# Substitutions in a minibinder against a DUF4442 domain-containing protein

The target was a DUF4442 domain-containing protein from Actinomycetes.

Target sequence: MTAGTADTTGTAEAQRTSMPRAPRSLDTTASGAIFTIWQKLQKVPFGNWLFTRAVCFKAPYFRTVHPQIHELRPGYCRVSAPNRRGVRNHLGTYHAIASCNMAEIAAGMMTEATVPATHRWIPVGMTVEYKAKATTGVTSIARLDALPEFGDDPMELLVPVDVLDTDGQVFVSAEITMRVSRKKAA

Starting binder sequence: MDARSMRLLIRILEAEGLKRVLRHEERREETEEGIRYRFVLEVEDRRGRRRRARVVVPEERLEDFLAALDEPVNYGSVEAMRRFFEAS

A model of the two together, with the target as the first chain:
């Protein structure tokens, strides 16, 4: 493990999480507005599809991988995408950059569902290993072993993501580092 | 190293038979001069040798760098997704 980033304010450190069994709560556990919309759409027929389409309409570059968000909750996100012509390289393999996009979508959505409304987050780093090739559609899973606590000091949240082919093989592994800090009243 | 130097290095590696990217790391840095991105690429050339390229890209050149690095594909980032969920 490398040391924490130099960009911290001297008290924050990388935290992958080791917290246990019970959910942690700050003075608010309320998720931001986007996760609330996801939750409301769980009551609607085809709500996951509608939510994903809304995300793609507001950020058109997400549209190019044609994602579908299947699960979203604190500490977890699962997204799939087809191996369509626009995301294949010249050898028919799922494009390396598209795999990174899938990892980023899952990590960003998971982080949004996990970080409470009292805090903000930004991505500050990513490490990606290209373990194998995939010629199928893919599934990206961002997952924390335990929910972290978010205090007043900035911290780094390490978000592991696996990108799997349809056989369940992890062909891309990523770790995305988020800097999480409390919003200021001013 | 600026983005022009990195594009030249990539083209040299491709001419010498770049086979695939094995791993990459990227880090976003805030400096007195602004936001910069540090990239470390680990690649395999066609002769099986592992080679590394390290480059620092200013924020205003990031899109150009990414476009030069790989085939045309969408490019997403966690920051872009974050902006989507925060922007009105």
């Amino acid at each position: 493990m490398t040391a924490g980033t130099a960009d911290t304010t001297g008290t924050a450190e990388a935290q992958r999480t080791s917290m246990p069994r019970a959910p942690r709560s700050l003075d608010t556990t309320a998720s931001g507005a986007i996760f609330t919309i996801w939750q409301k759409l769980q009551k609607v027929p085809f709500g996951n599809w509608l939510f994903t389409r809304a995300v793609c309409f507001k950020a058109p570059y997400f549209r190019t991988v044609h994602p579908q968000i299947h699960e979203l909750r604190p500490g977890y996100c699962r997204v799939s995408a087809p191996n369509r012509r626009g995301v294949r390289n010249h050898l028919g393999t799922y494009h390396a950059i598209a795999s990174c996009n899938m990892a980023e979508i899952a990590a960003g959505m998971m982080t949004e569902a996990t970080v409470p409304a009292t805090h903000r987050w930004i991505p500050v780093g990513m490490t990606v290993e290209y373990k194998a090739k995939a010629t199928t559609g893919v599934t990206s899973i961002a997952r924390l072993d335990a929910l972290p606590e978010f205090g007043d000091d900035p911290m780094e949240l390490l978000v592991p993501v696996d990108v799997l082919d349809t056989d369940g093989q992890v062909f891309v592994s990523a770790e995305i580092t988020m800097r999480v800090s409390r919003k200021k009243a001013a | 190293m600026d983005a022009r130097s990195m594009r030249l290095l990539i083209r040299i590696l491709e001419a010498e038979g770049l086979k695939r990217v094995l791993r990459h790391e990227e880090r976003r840095e805030e400096t007195e001069e602004g936001i910069r991105y540090r990239f470390v690429l680990e690649v395999e050339d066609r002769r099986g040798r592992r080679r590394r390229a390290r480059v620092v890209v200013p924020e205003e050149r990031l899109e150009d760098f990414l476009a030069a690095l790989d085939e045309p594909v969408n490019y997403g980032s966690v920051e872009a997704m974050r902006r989507f969920f925060e922007a009105s």

All structures and outcomes here were computed rather than measured, and real binding may differ.

## Round 1: E71D+M81F

For predicted binding, E71D+M81F was beneficial, and the variant replaced the starting design as the reference. The binder took a different pose, yet neither position 71 in helix 2 nor position 81 in helix 3 held a steady target contact before or after. Their contacts did not explain the gain, and neither substitution could be credited alone.

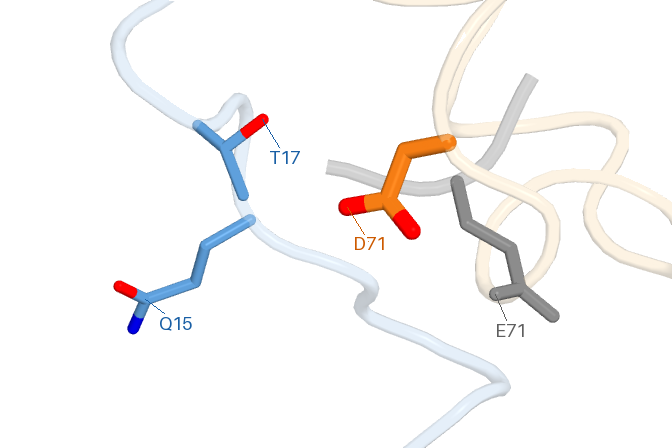
E71D near target Q15 and T17, with the old binder laid onto the new pose (old side chain gray, new one orange, target residues blue). The close-ups each come from a single predicted structure, whose polar contacts are dashed; the text counts only contacts that most of the models share.

## Round 2: S77I+R83H

The prediction placed S77I+R83H far below the reference. Neither the binder's loop residue S77 nor R83 in helix 3 had a lasting target contact, yet the variant could not be placed reliably. The cause may have lain within the binder's own fold.

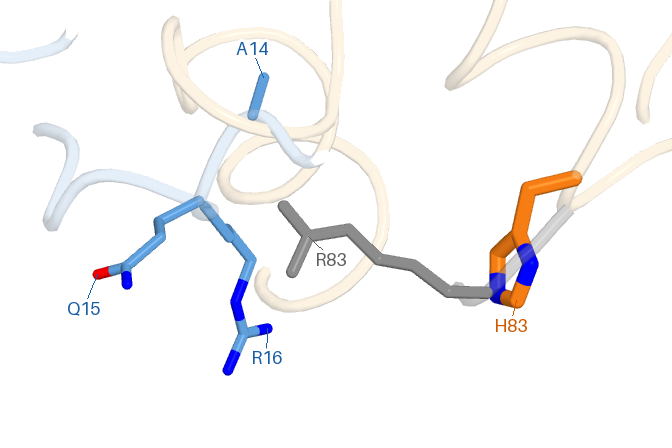
R83H laid onto the earlier pose, near target A14, Q15 and R16.

## Round 3: R83L

The R83L variant had modelled binding on par with the reference and was not kept. Neither side chain engaged the target. The pose shifted, and binder D70 lost its packing against target A96 and its hydrogen bond to that residue's backbone, at no evident cost.

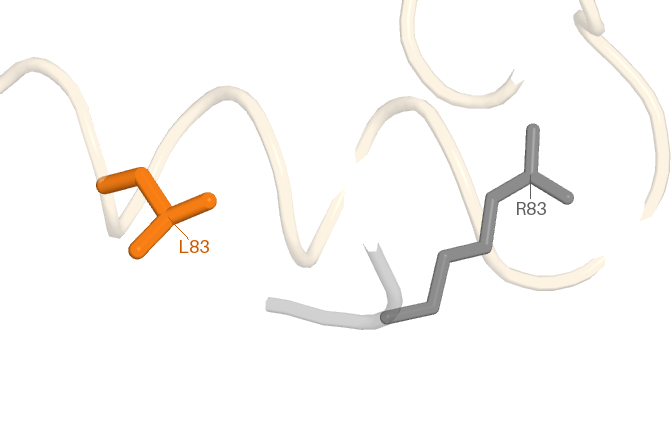
R83L, with the old binder laid onto the new pose and no target residue close enough to draw.

## Round 4: D64E

Adding D64E was expected to leave binding about the same, so the reference stood. The substitution kept the charge and lengthened a helix 2 side chain by one methylene. Although the pose shifted, neither acid made a stable target contact.

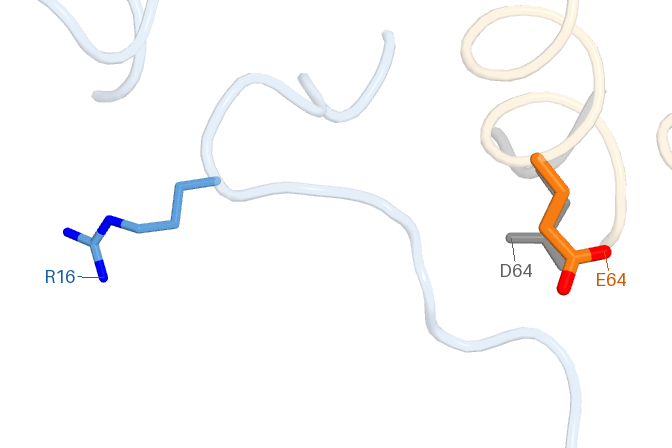
D64E near target R16.

## Round 5: R23Y+V73N

With R23Y+V73N, predicted binding went down sharply. Binder R23, in strand 1, had packed against target E129 and formed a salt bridge with it, while binder V73 had no steady contact. The variant had no dependable pose. Tyrosine cannot supply the positive charge, a plausible cause, though V73N may have contributed.

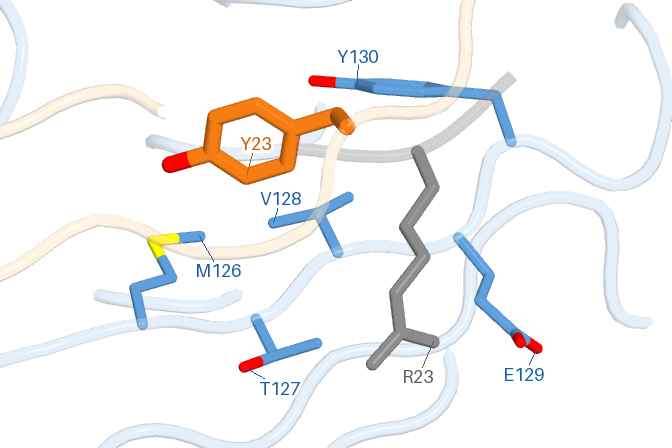
R23Y laid onto the earlier pose, beside target M126 through Y130.

## Round 6: E25V

For E25V, the model returned greatly impaired binding. Binder E25 had rested against target T127, and with valine no convincing complex emerged. Valine generally suits a strand, so the longer, polar glutamate probably offered something beyond backbone preference.

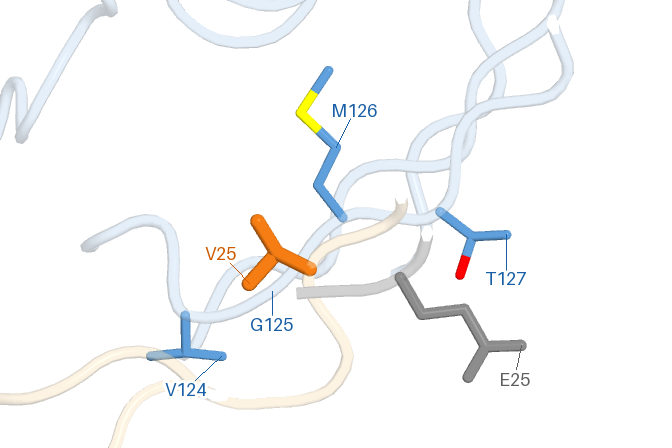
E25V laid onto the earlier pose, beside target V124 through T127.

## Round 7: A67I+D71L

For computed binding, A67I+D71L was neutral, and the pair was dropped. The binder adopted a different pose, but neither helix 2 position consistently touched the target before or after. The added hydrophobic surface apparently found no partner.

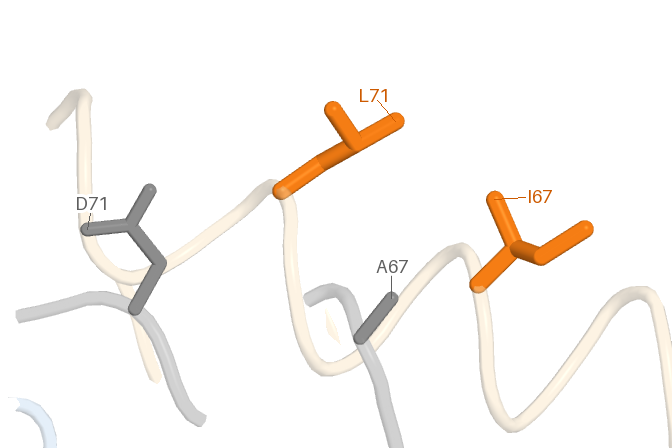
A67I+D71L, with the old binder laid onto the new pose and no target residue close enough to draw.

## Round 8: E26M

Modelling placed E26M below the reference. Binder E26 had sat near the like-charged target E104, so a neutral side chain might have seemed helpful. Methionine removed that pairing and kept both the backbone hydrogen bond and the packing with target M126. However, the pose shifted and binder R27 lost its packing against target V124, which may have outweighed any electrostatic relief.

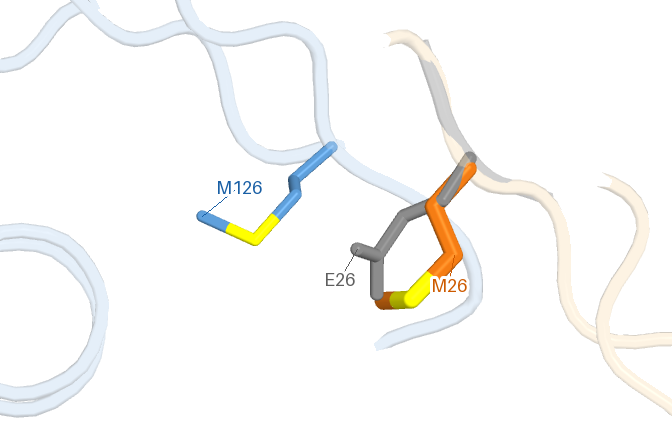
E26M beside target M126, with the old binder laid onto the new pose.

## Round 9: H24R

The H24R variant was predicted to bind far more weakly than the reference. Binder H24 had made a backbone-to-backbone hydrogen bond with target V128, nestled against V128 and Y130, and hydrogen-bonded to Y130. With arginine, the binder's position became uncertain. A long, charged chain probably could not replace a compact ring that both packed and hydrogen-bonded.

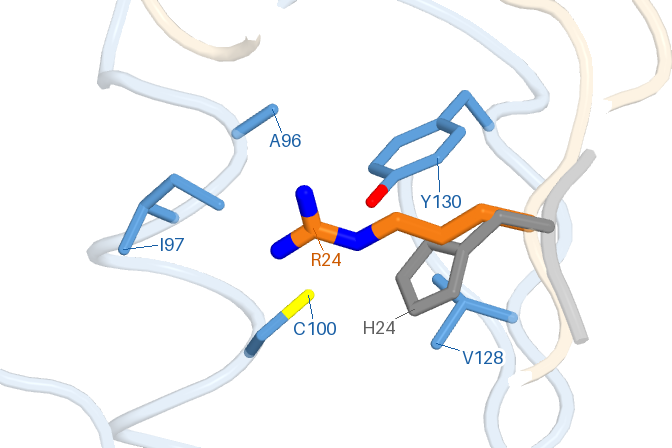
H24R laid onto the earlier pose, among target A96, I97, C100, V128 and Y130.

## Round 10: L22Y+H24V

Adding L22Y+H24V was expected to make binding much weaker. Binder L22 had paired its backbone with that of target Y130, next to the contacts of binder H24, and the variant gave no trustworthy pose. Losing the histidine ring again was a likely cause, but its effect could not be separated from that of the bulkier tyrosine.

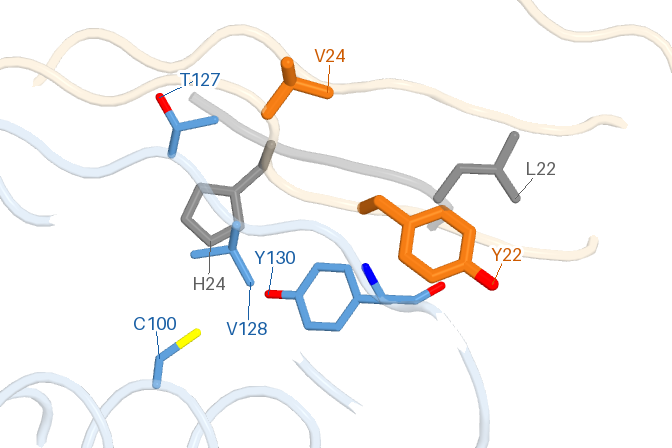
L22Y+H24V laid onto the earlier pose, near target C100, T127, V128 and Y130.

## Round 11: R23L

With R23L, modelled binding fell steeply. No reliable complex was found once leucine replaced the arginine that had paired with target E129. This substitution isolated position 23 and suggested that hydrophobic bulk could not stand in for arginine's reach and charge.

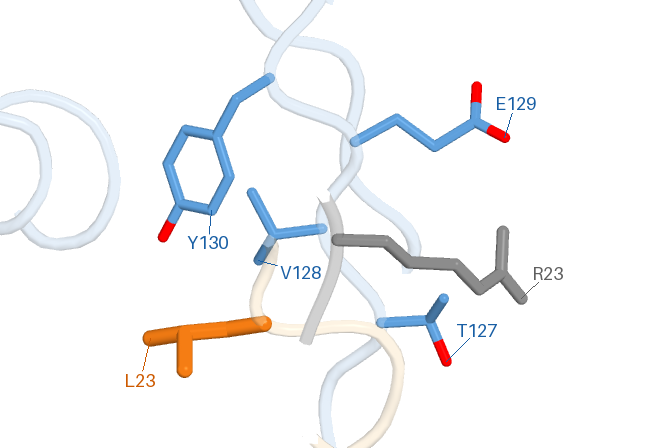
R23L laid onto the earlier pose, beside target T127 through Y130.

## Round 12: R23L+P72T

For R23L+P72T, the prediction was severely impaired binding. The binder again lacked its partner for target E129 and could not be positioned with confidence. Binder P72 had no steady target contact, and threonine there did not rescue R23L.

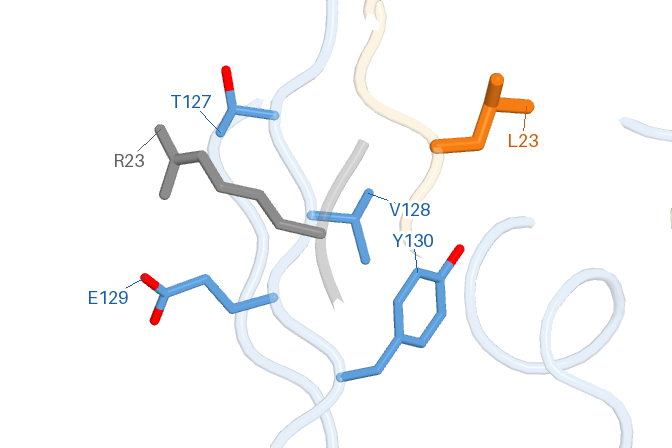
R23L in the double variant, laid onto the earlier pose beside target T127 through Y130.

## Round 13: R83W

For predicted binding, R83W was neutral and was not carried forward. Like arginine, tryptophan found no lasting target contact. As the pose shifted, binder I10 took over from L66 in packing against target I97, binder D70 lost its hydrogen bond to target H95, and binder E26 moved away from target E104. These changes may have roughly cancelled.

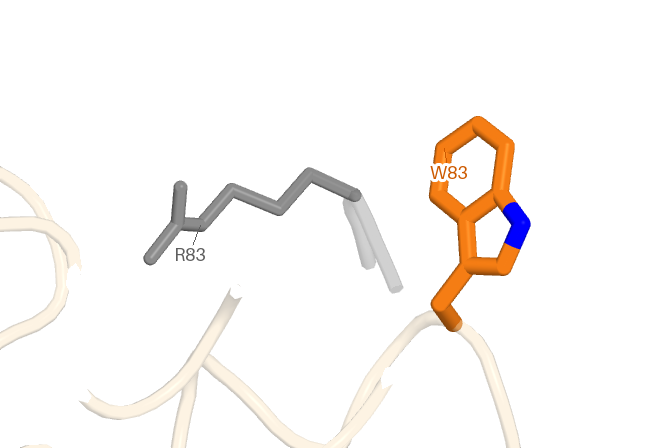
R83W, with the old binder laid onto the new pose and no target residue close enough to draw.

## Round 14: N74T

The model placed N74T far above the reference, and this variant became the new reference. Asparagine had made no stable target contact, whereas threonine hydrogen-bonded to the backbone of target A96. Its short, branched side chain may have held a hydroxyl at the right distance to anchor helix 2.

The pose also shifted. Binder E26 gained a salt bridge with target R24, binder Y37 packed against the same arginine, and binder D71 formed a salt bridge with target R16. Binder L66 and D70 lost their packing against target I97 and A96, respectively.

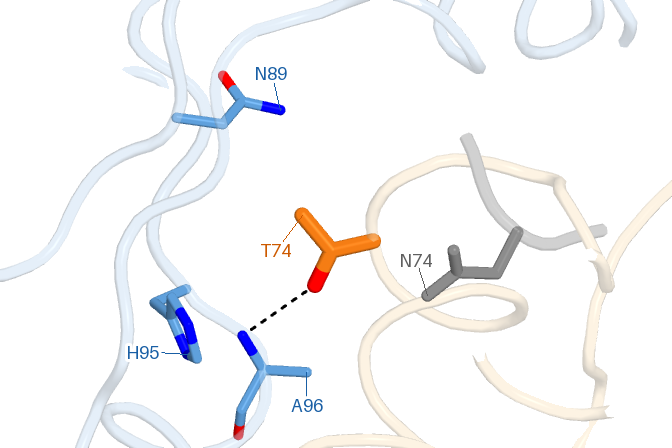
N74T near target N89, H95 and A96, with the old binder laid onto the new pose.

## Round 15: V73I

The V73I variant had computed binding on par with the reference and was set aside. Binder V73 now lay against target A96 and Y130, and isoleucine kept both contacts, so the site appeared to tolerate an extra carbon. Binder Y75 lost a hydrogen bond to the backbone of target T17.

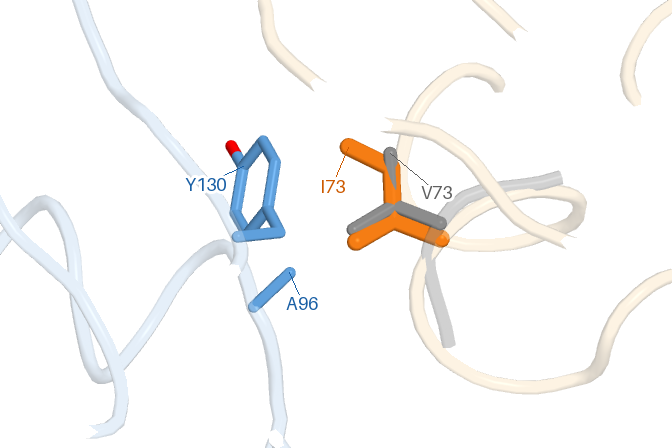
V73I beside target A96 and Y130.

## Round 16: D71E+V73I

Adding D71E+V73I was predicted to weaken binding greatly. In a different pose, binder position 71 lost its salt bridge with target R16, and position 73 came away from target A96 and Y130. Since V73I alone had been neutral, the longer acid was implicated, at least alongside I73. Keeping the charge was evidently not enough.

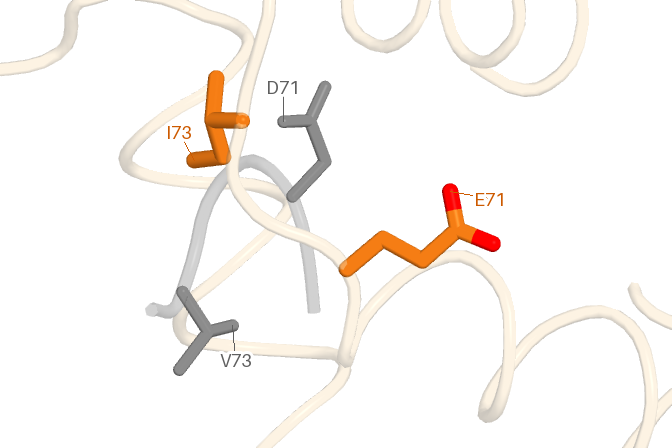
D71E+V73I, with the old binder laid onto the new pose and no target residue close enough to draw.

## Round 17: P72L+V73I

With P72L+V73I, predicted binding went up, and the pair was kept. Binder position 73 still packed against target A96 and Y130, while position 72 had no steady contact as either residue. Binder D70 gained a hydrogen bond to the backbone of target I97, and binder T74 gained packing against target T93. The round 14 contacts with target R16 and R24 disappeared, so they seemed dispensable.

Comparison with V73I alone pointed to P72L, possibly acting together with I73. Replacing proline restores a backbone NH and may have let helix 2 settle better against the target.

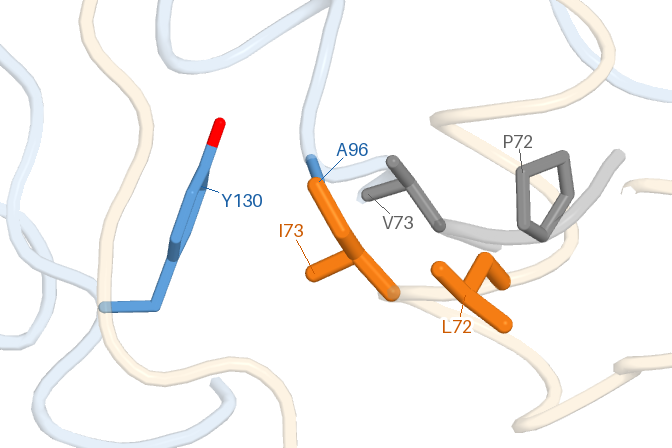
P72L+V73I, with target A96 and Y130.

## The final design: E71D+P72L+V73I+N74T+M81F

The round 17 variant was the best overall, with a confidently modelled interface and far better predicted binding than the starting design.

Final binder sequence: MDARSMRLLIRILEAEGLKRVLRHEERREETEEGIRYRFVLEVEDRRGRRRRARVVVPEERLEDFLAALDDLITYGSVEAFRRFFEAS

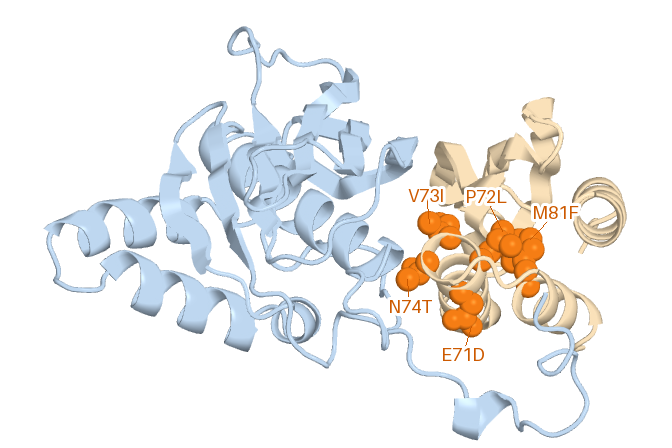
The final complex, with the target pale blue, the binder pale orange and side chains that differ from the start as orange spheres.

## What the predictions favored

The predictions favored a binder strand paired with a target strand, with binder L22, H24, E26 and R28 making backbone hydrogen bonds to target Y130, V128, M126 and V124. Its side chains mattered too: arginine at 23 beside target E129, histidine at 24 against target V128 and Y130, glutamate at 25 on target T127, and glutamate at 26 despite nearby target E104. Binder V21 packed against target Y130 and binder R27 formed a salt bridge with target E156, though neither was varied.

Helix 2 supplied the other contact surface. There the favored binder had aspartate at 70 bonding to target H95 and the A96 and I97 backbone, a branched hydrophobic residue at 73 against target A96 and Y130, threonine at 74 bonding to the target A96 backbone, and tyrosine at 75 against target N89 and H90. Alongside binder I73, leucine was preferred to proline at 72, and aspartate to glutamate at 71.

The predictions argued against disturbing strand 1, since every variant that altered it fared worse. Hydrophobic substitutions at binder position 83, or at 67 and 71 together, brought no predicted gain.